# Mutating a minibinder against an LprI-like protein

The target is a lysozyme inhibitor LprI-like N-terminal domain-containing protein from Pseudomonadota.

Target sequence, possibly a single domain: MNPSPSLLALSLLLVIGTSQAQTQSDLNQSACAELEAADAELHSVYREIRERYRDEALFLDTLKTAQRAWIAFRDAELAALYPAQDKQIEYGSMYPMCECTTLAGLTRERTAQLRGWLDVEEGDGCGGSRRL

Starting binder sequence: SERRHRADLESLEDLGRAAVAIVEFAQGAGAPREAVERFAEAFERLYERARGLRGPELREALRELARALREAAEERLPPGLREMELSRVDFIME

The two are predicted to dock like this:
Amino acid sequence: MNPSPSLLALSLLLVIGTSQAQTQSDLNQSACAELEAADAELHSVYREIRERYRDEALFLDTLKTAQRAWIAFRDAELAALYPAQDKQIEYGSMYPMCECTTLAGLTRERTAQLRGWLDVEEGDGCGGSRRL
Amino acid sequence: SERRHRADLESLEDLGRAAVAIVEFAQGAGAPREAVERFAEAFERLYERARGLRGPELREALRELARALREAAEERLPPGLREMELSRVDFIME
């Protein structure tokens, strides 16, 4: 009985077998999970601002207007990047990953902008409505 | 107040635009025509009733419209677009 080739094959399979398994479907699901997390963070930050500034009626009104404008920008930006009507035909099976990744990036950028009302920089002469 | 009523009417208009976006996607994706038409007709009835309301009644109608939109998005939209529209509705409703 010669077990050496079998043991070497098992060792190679263990090393090689750990390197690949992701499908495009897995990548799509992962990207859209990232979007969901990014959106939850955006909503959490937005709610925190509204609570902290609840006595600032004019600011909250203008913040809502800015958020509406950002939603319109998000939609337009995605449409400009992927203008074709039939996404699967034009962009292929990776399109769901690309869509969710793009939206997550835009969402995280917006969250960072909004954090300026929570993590206020002392001495910022352009701070405006941001309150320490 | 009149400022609050104006804001509520802006929210109503935003919910209307969200409904159009969902209907247009569902039609393009080949959803059953009768199901899309039933949603659109039911939404339009609620929308038109809401236009004649004020104060607490208008805000309750807005919540009902938002619920209908969330249900449609969950049923009809793929994951990316679904999150996009659910997020929009949540921002409209604050």

Every structure and outcome here is computed, with nothing measured in a lab.

## Round 1: R88E

How would you describe the impact of R88E on binding?

Prediction: Strongly positive, most likely. On binder helix 4, Arg88 forms a salt bridge with target Asp75 but sits near the positive Arg74. Glu88 reverses that arrangement, pairing with Arg74 while still touching target Ile71. The binder also shifts, bringing its Phe25 against target Leu78 and its Leu81 against target Glu99, so the gain may reflect the new fit as much as the charge.

This variant becomes the parent, the design each round builds on until another beats it.

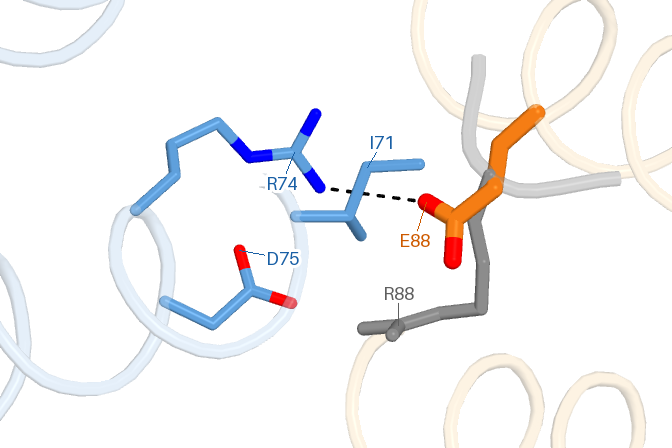
R88E near target Ile71, Arg74 and Asp75, with the old side chain gray, the new one orange and target residues blue. Only one of the repeated predictions is pictured each time, with dashes for its possible hydrogen bonds; only those that persist from model to model count as bonds in the text.

## Round 2: G28A

What does G28A do to recognition of the target?

Prediction: Recognition suffers badly. Gly28, on binder helix 1, grazes target Lys87 and Gln88. With alanine, no reliable binding arrangement emerges, perhaps because even a methyl group crowds this spot.

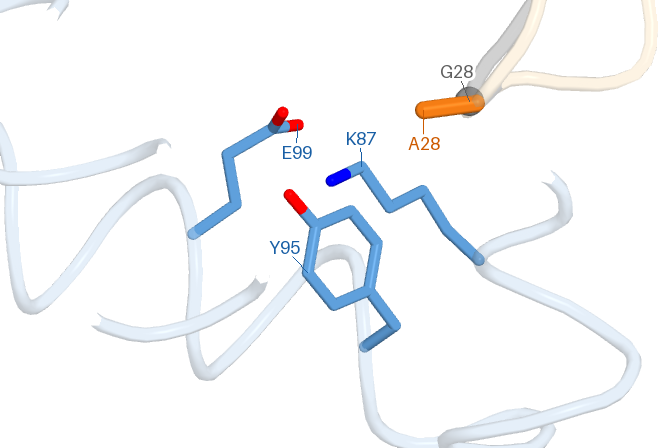
G28A overlaid on the parent's pose, with target Lys87, Tyr95 and Glu99.

## Round 3: L81Q, E83Q and F91V

Is binding worse or better with L81Q, E83Q and F91V?

Prediction: Much worse. In the parent, Leu81 rests against target Glu99, Glu83 against Glu36, and Phe91 against Tyr46, Lys64, Gln67, Arg68 and Ile71. The variant cannot be placed with confidence. Valine probably underfills the aromatic ring's site, but the three effects cannot be separated here.

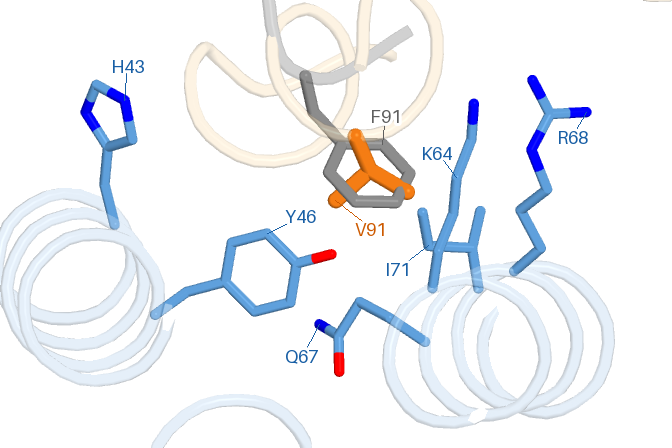
F91V among target His43, Tyr46, Lys64, Gln67, Arg68 and Ile71.

## Round 4: G28A, A29Q and M84R

What impact do G28A, A29Q and M84R have on binding?

Prediction: Strongly negative, most likely. Binder Met84 nestles among target Leu35, Asp39, Arg74 and Leu103. Arginine there gains salt bridges to target Asp75 and Glu99 but brings positive charge beside Arg74, and the binder's Phe25, Glu85 and Ser87 each lose an interaction. Neither Ala28 nor Gln29 steadily touches the target, though G28A alone is already damaging.

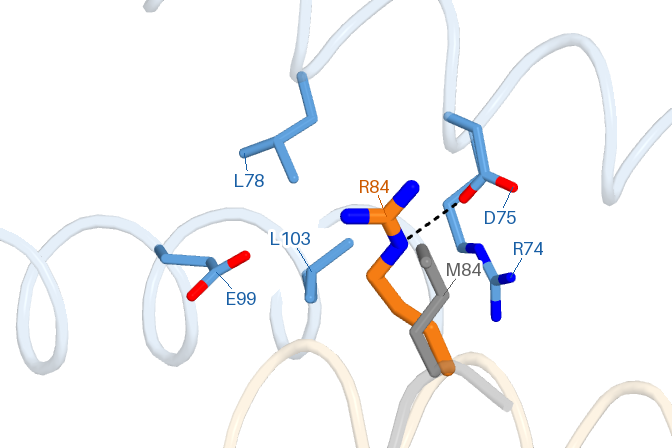
M84R with the parent overlaid on the new pose, near target Arg74, Asp75 and Glu99.

## Round 5: G28A, P78T and E83Q

How do G28A, P78T and E83Q affect recognition?

Prediction: Recognition falls sharply. The parent's Pro78 lies in a loop with no lasting target contact, while its Glu83 touches target Glu36. The variant finds no convincing pose. G28A could account for that by itself, so this says little about P78T.

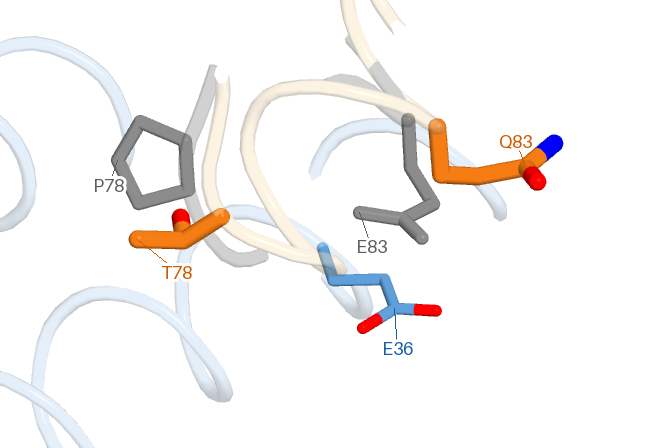
E83Q and P78T overlaid on the parent's pose, with target Glu36.

## Round 6: M84D, E85W and S87Q

Is binding better or worse with M84D, E85W and S87Q?

Prediction: Far worse. Aspartate puts a negative charge where binder Met84 meets the target's leucines and acidic Asp39. The binder also gives up Glu85, which pairs with target Arg74, and Ser87, which hydrogen-bonds to Asp39. Any of these could explain why no dependable complex emerges.

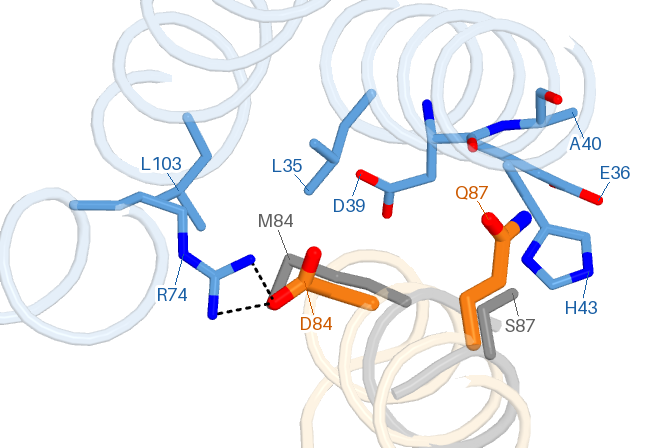
M84D and S87Q near target Leu35, Asp39, His43, Arg74 and Leu103.

## Round 7: E10R

How would you describe the effect of E10R on binding?

Prediction: Very negative, most likely. Glu10, on binder helix 1, forms a salt bridge with target Arg68. Reversing its charge presumably turns attraction into repulsion, and the binder's placement becomes uncertain.

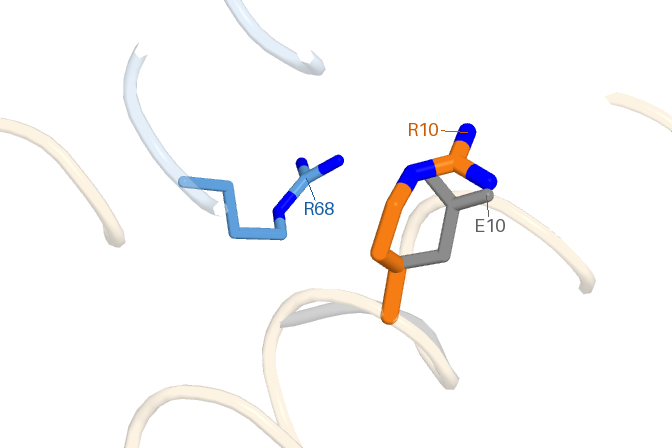
E10R overlaid on the parent's pose, beside target Arg68.

## Round 8: E10K, R17N and L81G

What happens to recognition with E10K, R17N and L81G?

Prediction: Recognition suffers greatly. Lysine again puts a positive charge opposite target Arg68, which binder Arg17 only brushes. Glycine removes the side chain that meets target Glu99 and may loosen helix 4. No trustworthy pose remains to distinguish these explanations.

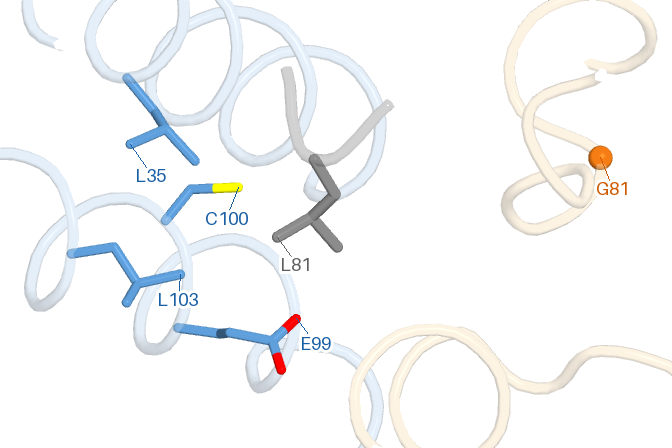
L81G overlaid on the parent's pose, with target Leu35, Glu99, Cys100 and Leu103.

## Round 9: M84S

Does M84S make binding worse or better?

Prediction: Much worse. Serine is short and polar, and probably cannot fill the space that binder Met84 occupies between target Leu35, Asp39, Arg74 and Leu103. This mutation alone leaves the binder without a well-defined position.

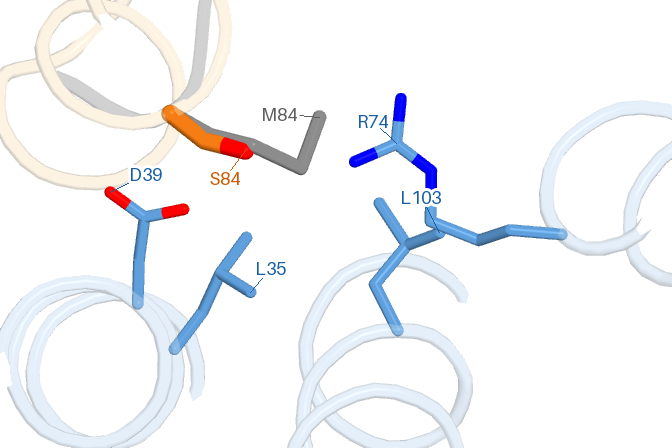
M84S among target Leu35, Asp39, Arg74 and Leu103.

## Round 10: E10R, E83Q and L86K

What is the impact of E10R, E83Q and L86K on binding?

Prediction: Strongly negative, in all likelihood. Binder Arg10 now sits near target Arg68, with like charges replacing the salt bridge, which supports the reading of round 7. Binder Gln83 still touches target Glu36, and position 86 makes no steady contact before or after.

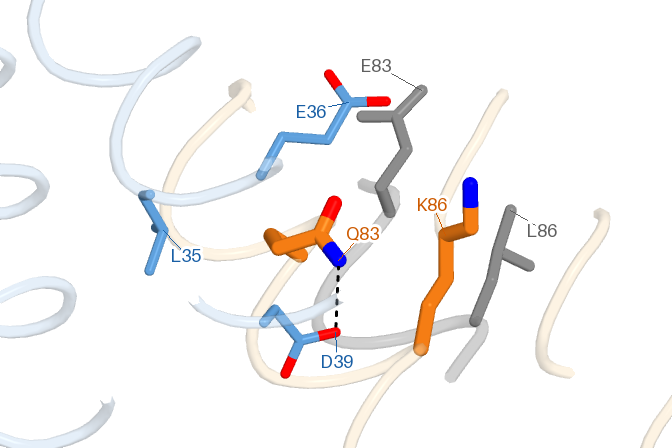
E83Q and L86K with target Leu35, Glu36 and Asp39.

## Round 11: F25V

How does F25V change recognition of the target?

Prediction: Recognition suffers severely. From binder helix 1, Phe25 lies against target Leu78, Glu99 and Leu103. Valine yields no reliable pose, plausibly because it is too short to reach them and less comfortable in a helix.

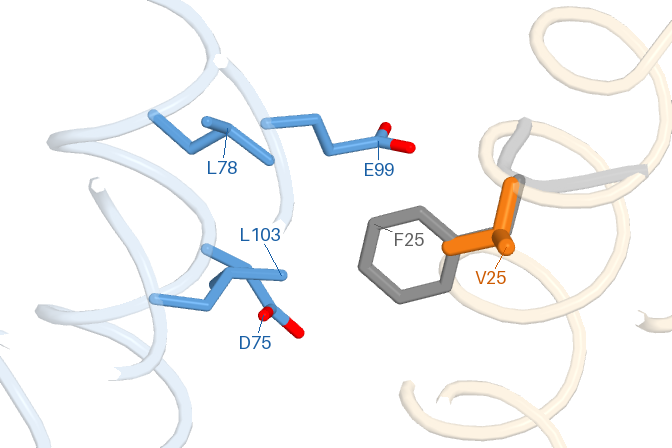
F25V overlaid on the parent's pose, with target Asp75, Leu78, Glu99 and Leu103.

## Round 12: E83Q

Is binding worse or better with E83Q alone?

Prediction: Far worse. Glutamine keeps the contact with target Glu36 and removes a pairing of negative charges, so the contacts do not explain the loss. The result does mean that E83Q could have contributed to rounds 3, 5 and 10.

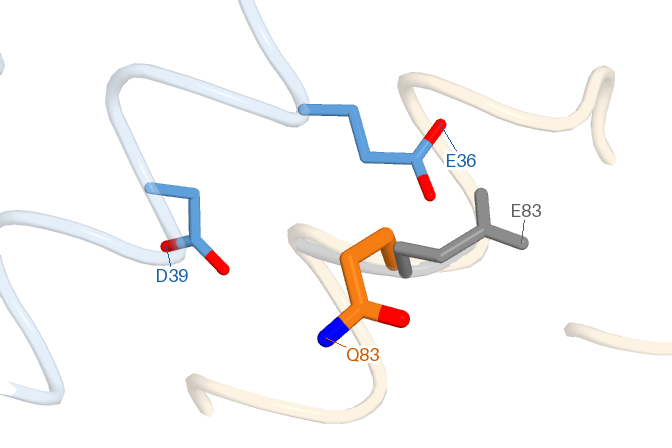
E83Q beside target Glu36 and Asp39.

## Round 13: F25R, R76L and E88R

How would you describe the impact of F25R, R76L and E88R on binding?

Prediction: Positive, most likely. Binder Arg25 trades the ring's packing for salt bridges with target Asp75 and Glu99. Position 88 returns to arginine and also pairs with Asp75, although both arginines lie near target Arg74. Position 76, on binder helix 3, has no steady target contact in either form.

Elsewhere, binder Phe91 gains a backbone hydrogen bond with target Lys64 and binder Glu94 pairs with target Arg50, while binder Glu85 loses its bridge to Arg74. Arg88 may work better alongside Arg25 than it does in the starting design, but no mutation can take individual credit. All three carry forward in the new parent.

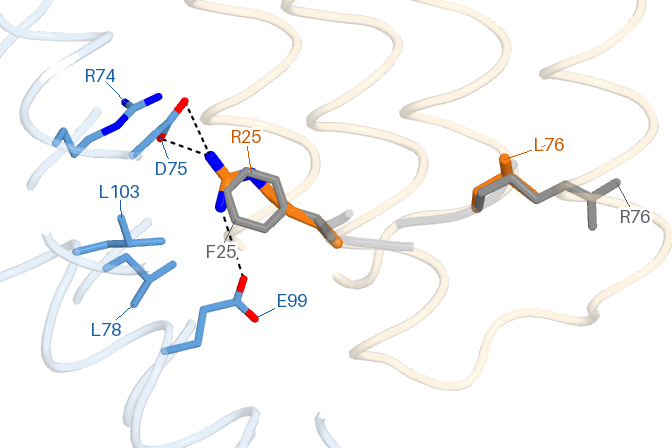
F25R and R76L with target Arg74, Asp75, Leu78, Glu99 and Leu103.

## Round 14: R88W

What does R88W do to recognition?

Prediction: Recognition suffers. Tryptophan leans on target Ile71 and removes the like charge near Arg74, but gives up the salt bridge to Asp75. The added packing apparently does not repay that loss.

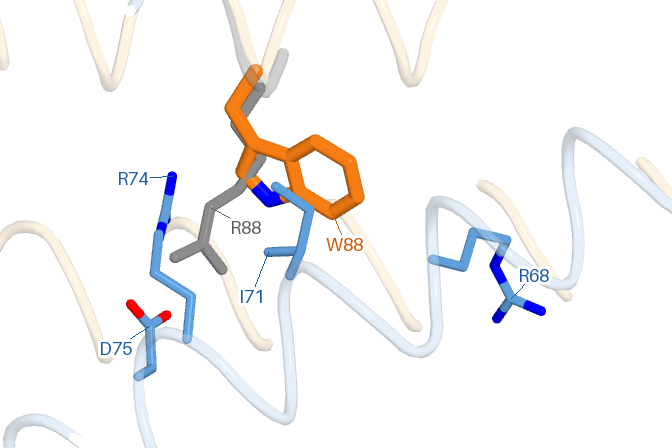
R88W near target Arg68, Ile71, Arg74 and Asp75.

## Round 15: R25H, A68L and L81Q

Is binding better or worse with R25H, A68L and L81Q?

Prediction: Worse. Binder His25 loses the bridges to target Asp75 and Glu99. Where binder Leu81 rests on target Glu99 and Cys100, glutamine only skims Glu99. Binder position 68 makes no steady contact either way. Met84 also loses some packing against the target, and new contacts from binder Pro79 and Glu83 seem not to compensate.

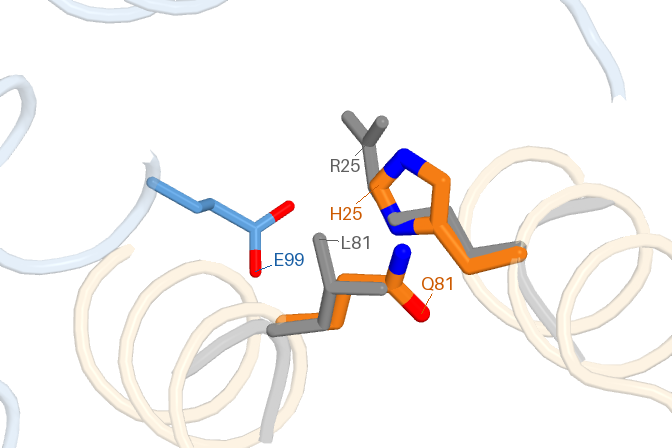
R25H and L81Q with the parent overlaid on the new pose, near target Glu99.

## Round 16: R25H, M84H and S87T

What impact do R25H, M84H and S87T have on binding?

Prediction: Strongly negative, most likely. Binder His25 offers a hydrogen bond to target Glu99 in place of arginine's salt bridges. Binder His84 keeps methionine's neighbours and hydrogen-bonds to target Asp39, while Thr87 loses serine's bond to that residue. Backbone hydrogen bonds with target Lys64 also disappear. Together, the losses appear to outweigh the new bonds.

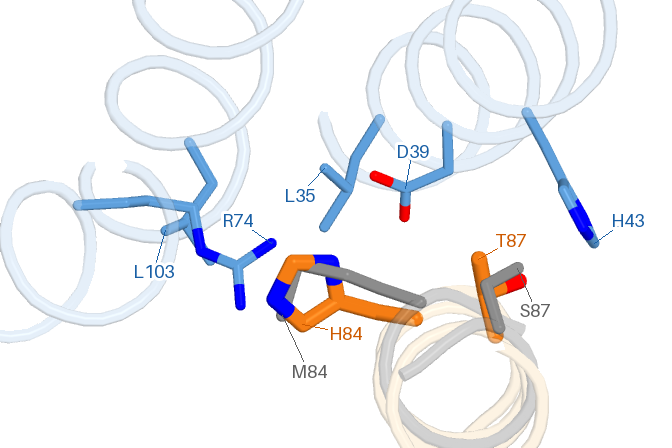
M84H and S87T among target Leu35, Asp39, His43, Arg74 and Leu103.

## The final design: F25R and R76L

The best design comes from round 13 and is predicted to bind far better than the start. Because position 88 reverts to arginine, it differs only by F25R and R76L.

Final sequence: SERRHRADLESLEDLGRAAVAIVERAQGAGAPREAVERFAEAFERLYERARGLRGPELREALRELARALREAAEELLPPGLREMELSRVDFIME

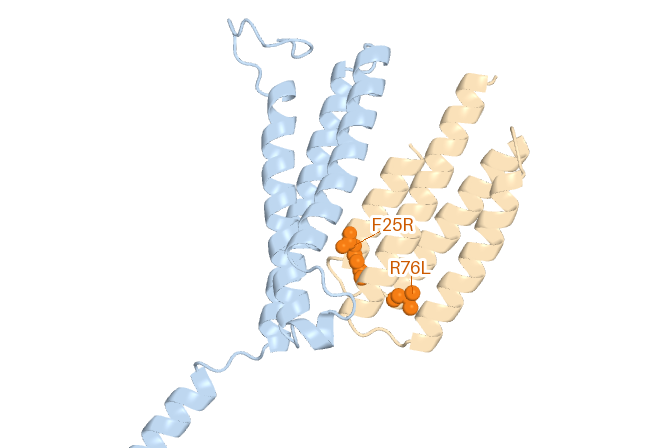
The final complex, with the target pale blue, the binder pale orange and the F25R and R76L side chains as orange spheres.

## What this target wants from a binder

The predictions favor an interface carried by binder helices 4 and 1. On helix 4, they favor a long, nonpolar methionine at 84 against target Leu35 and Leu103, and glutamate at 83, for reasons the contacts leave unclear. Binder Leu81, the small hydrogen-bonding Ser87 and the aromatic Phe91 also look worth keeping, though they are only mutated in combinations. Position 88 appears to want a salt bridge, with the charge depending on context: glutamate to target Arg74 or, in the best design, arginine to Asp75.

On helix 1, they favor an acid at 10 facing target Arg68, which binder Asp14 also engages, and glycine at 28. Position 25 seems to need reach, supplied by phenylalanine's ring or, in the best design, by arginine bridging target Asp75 and Glu99.

The predictions argue against a positive charge at 10, valine at 25, alanine at 28, glutamine at 83, a small polar residue at 84 and tryptophan at 88.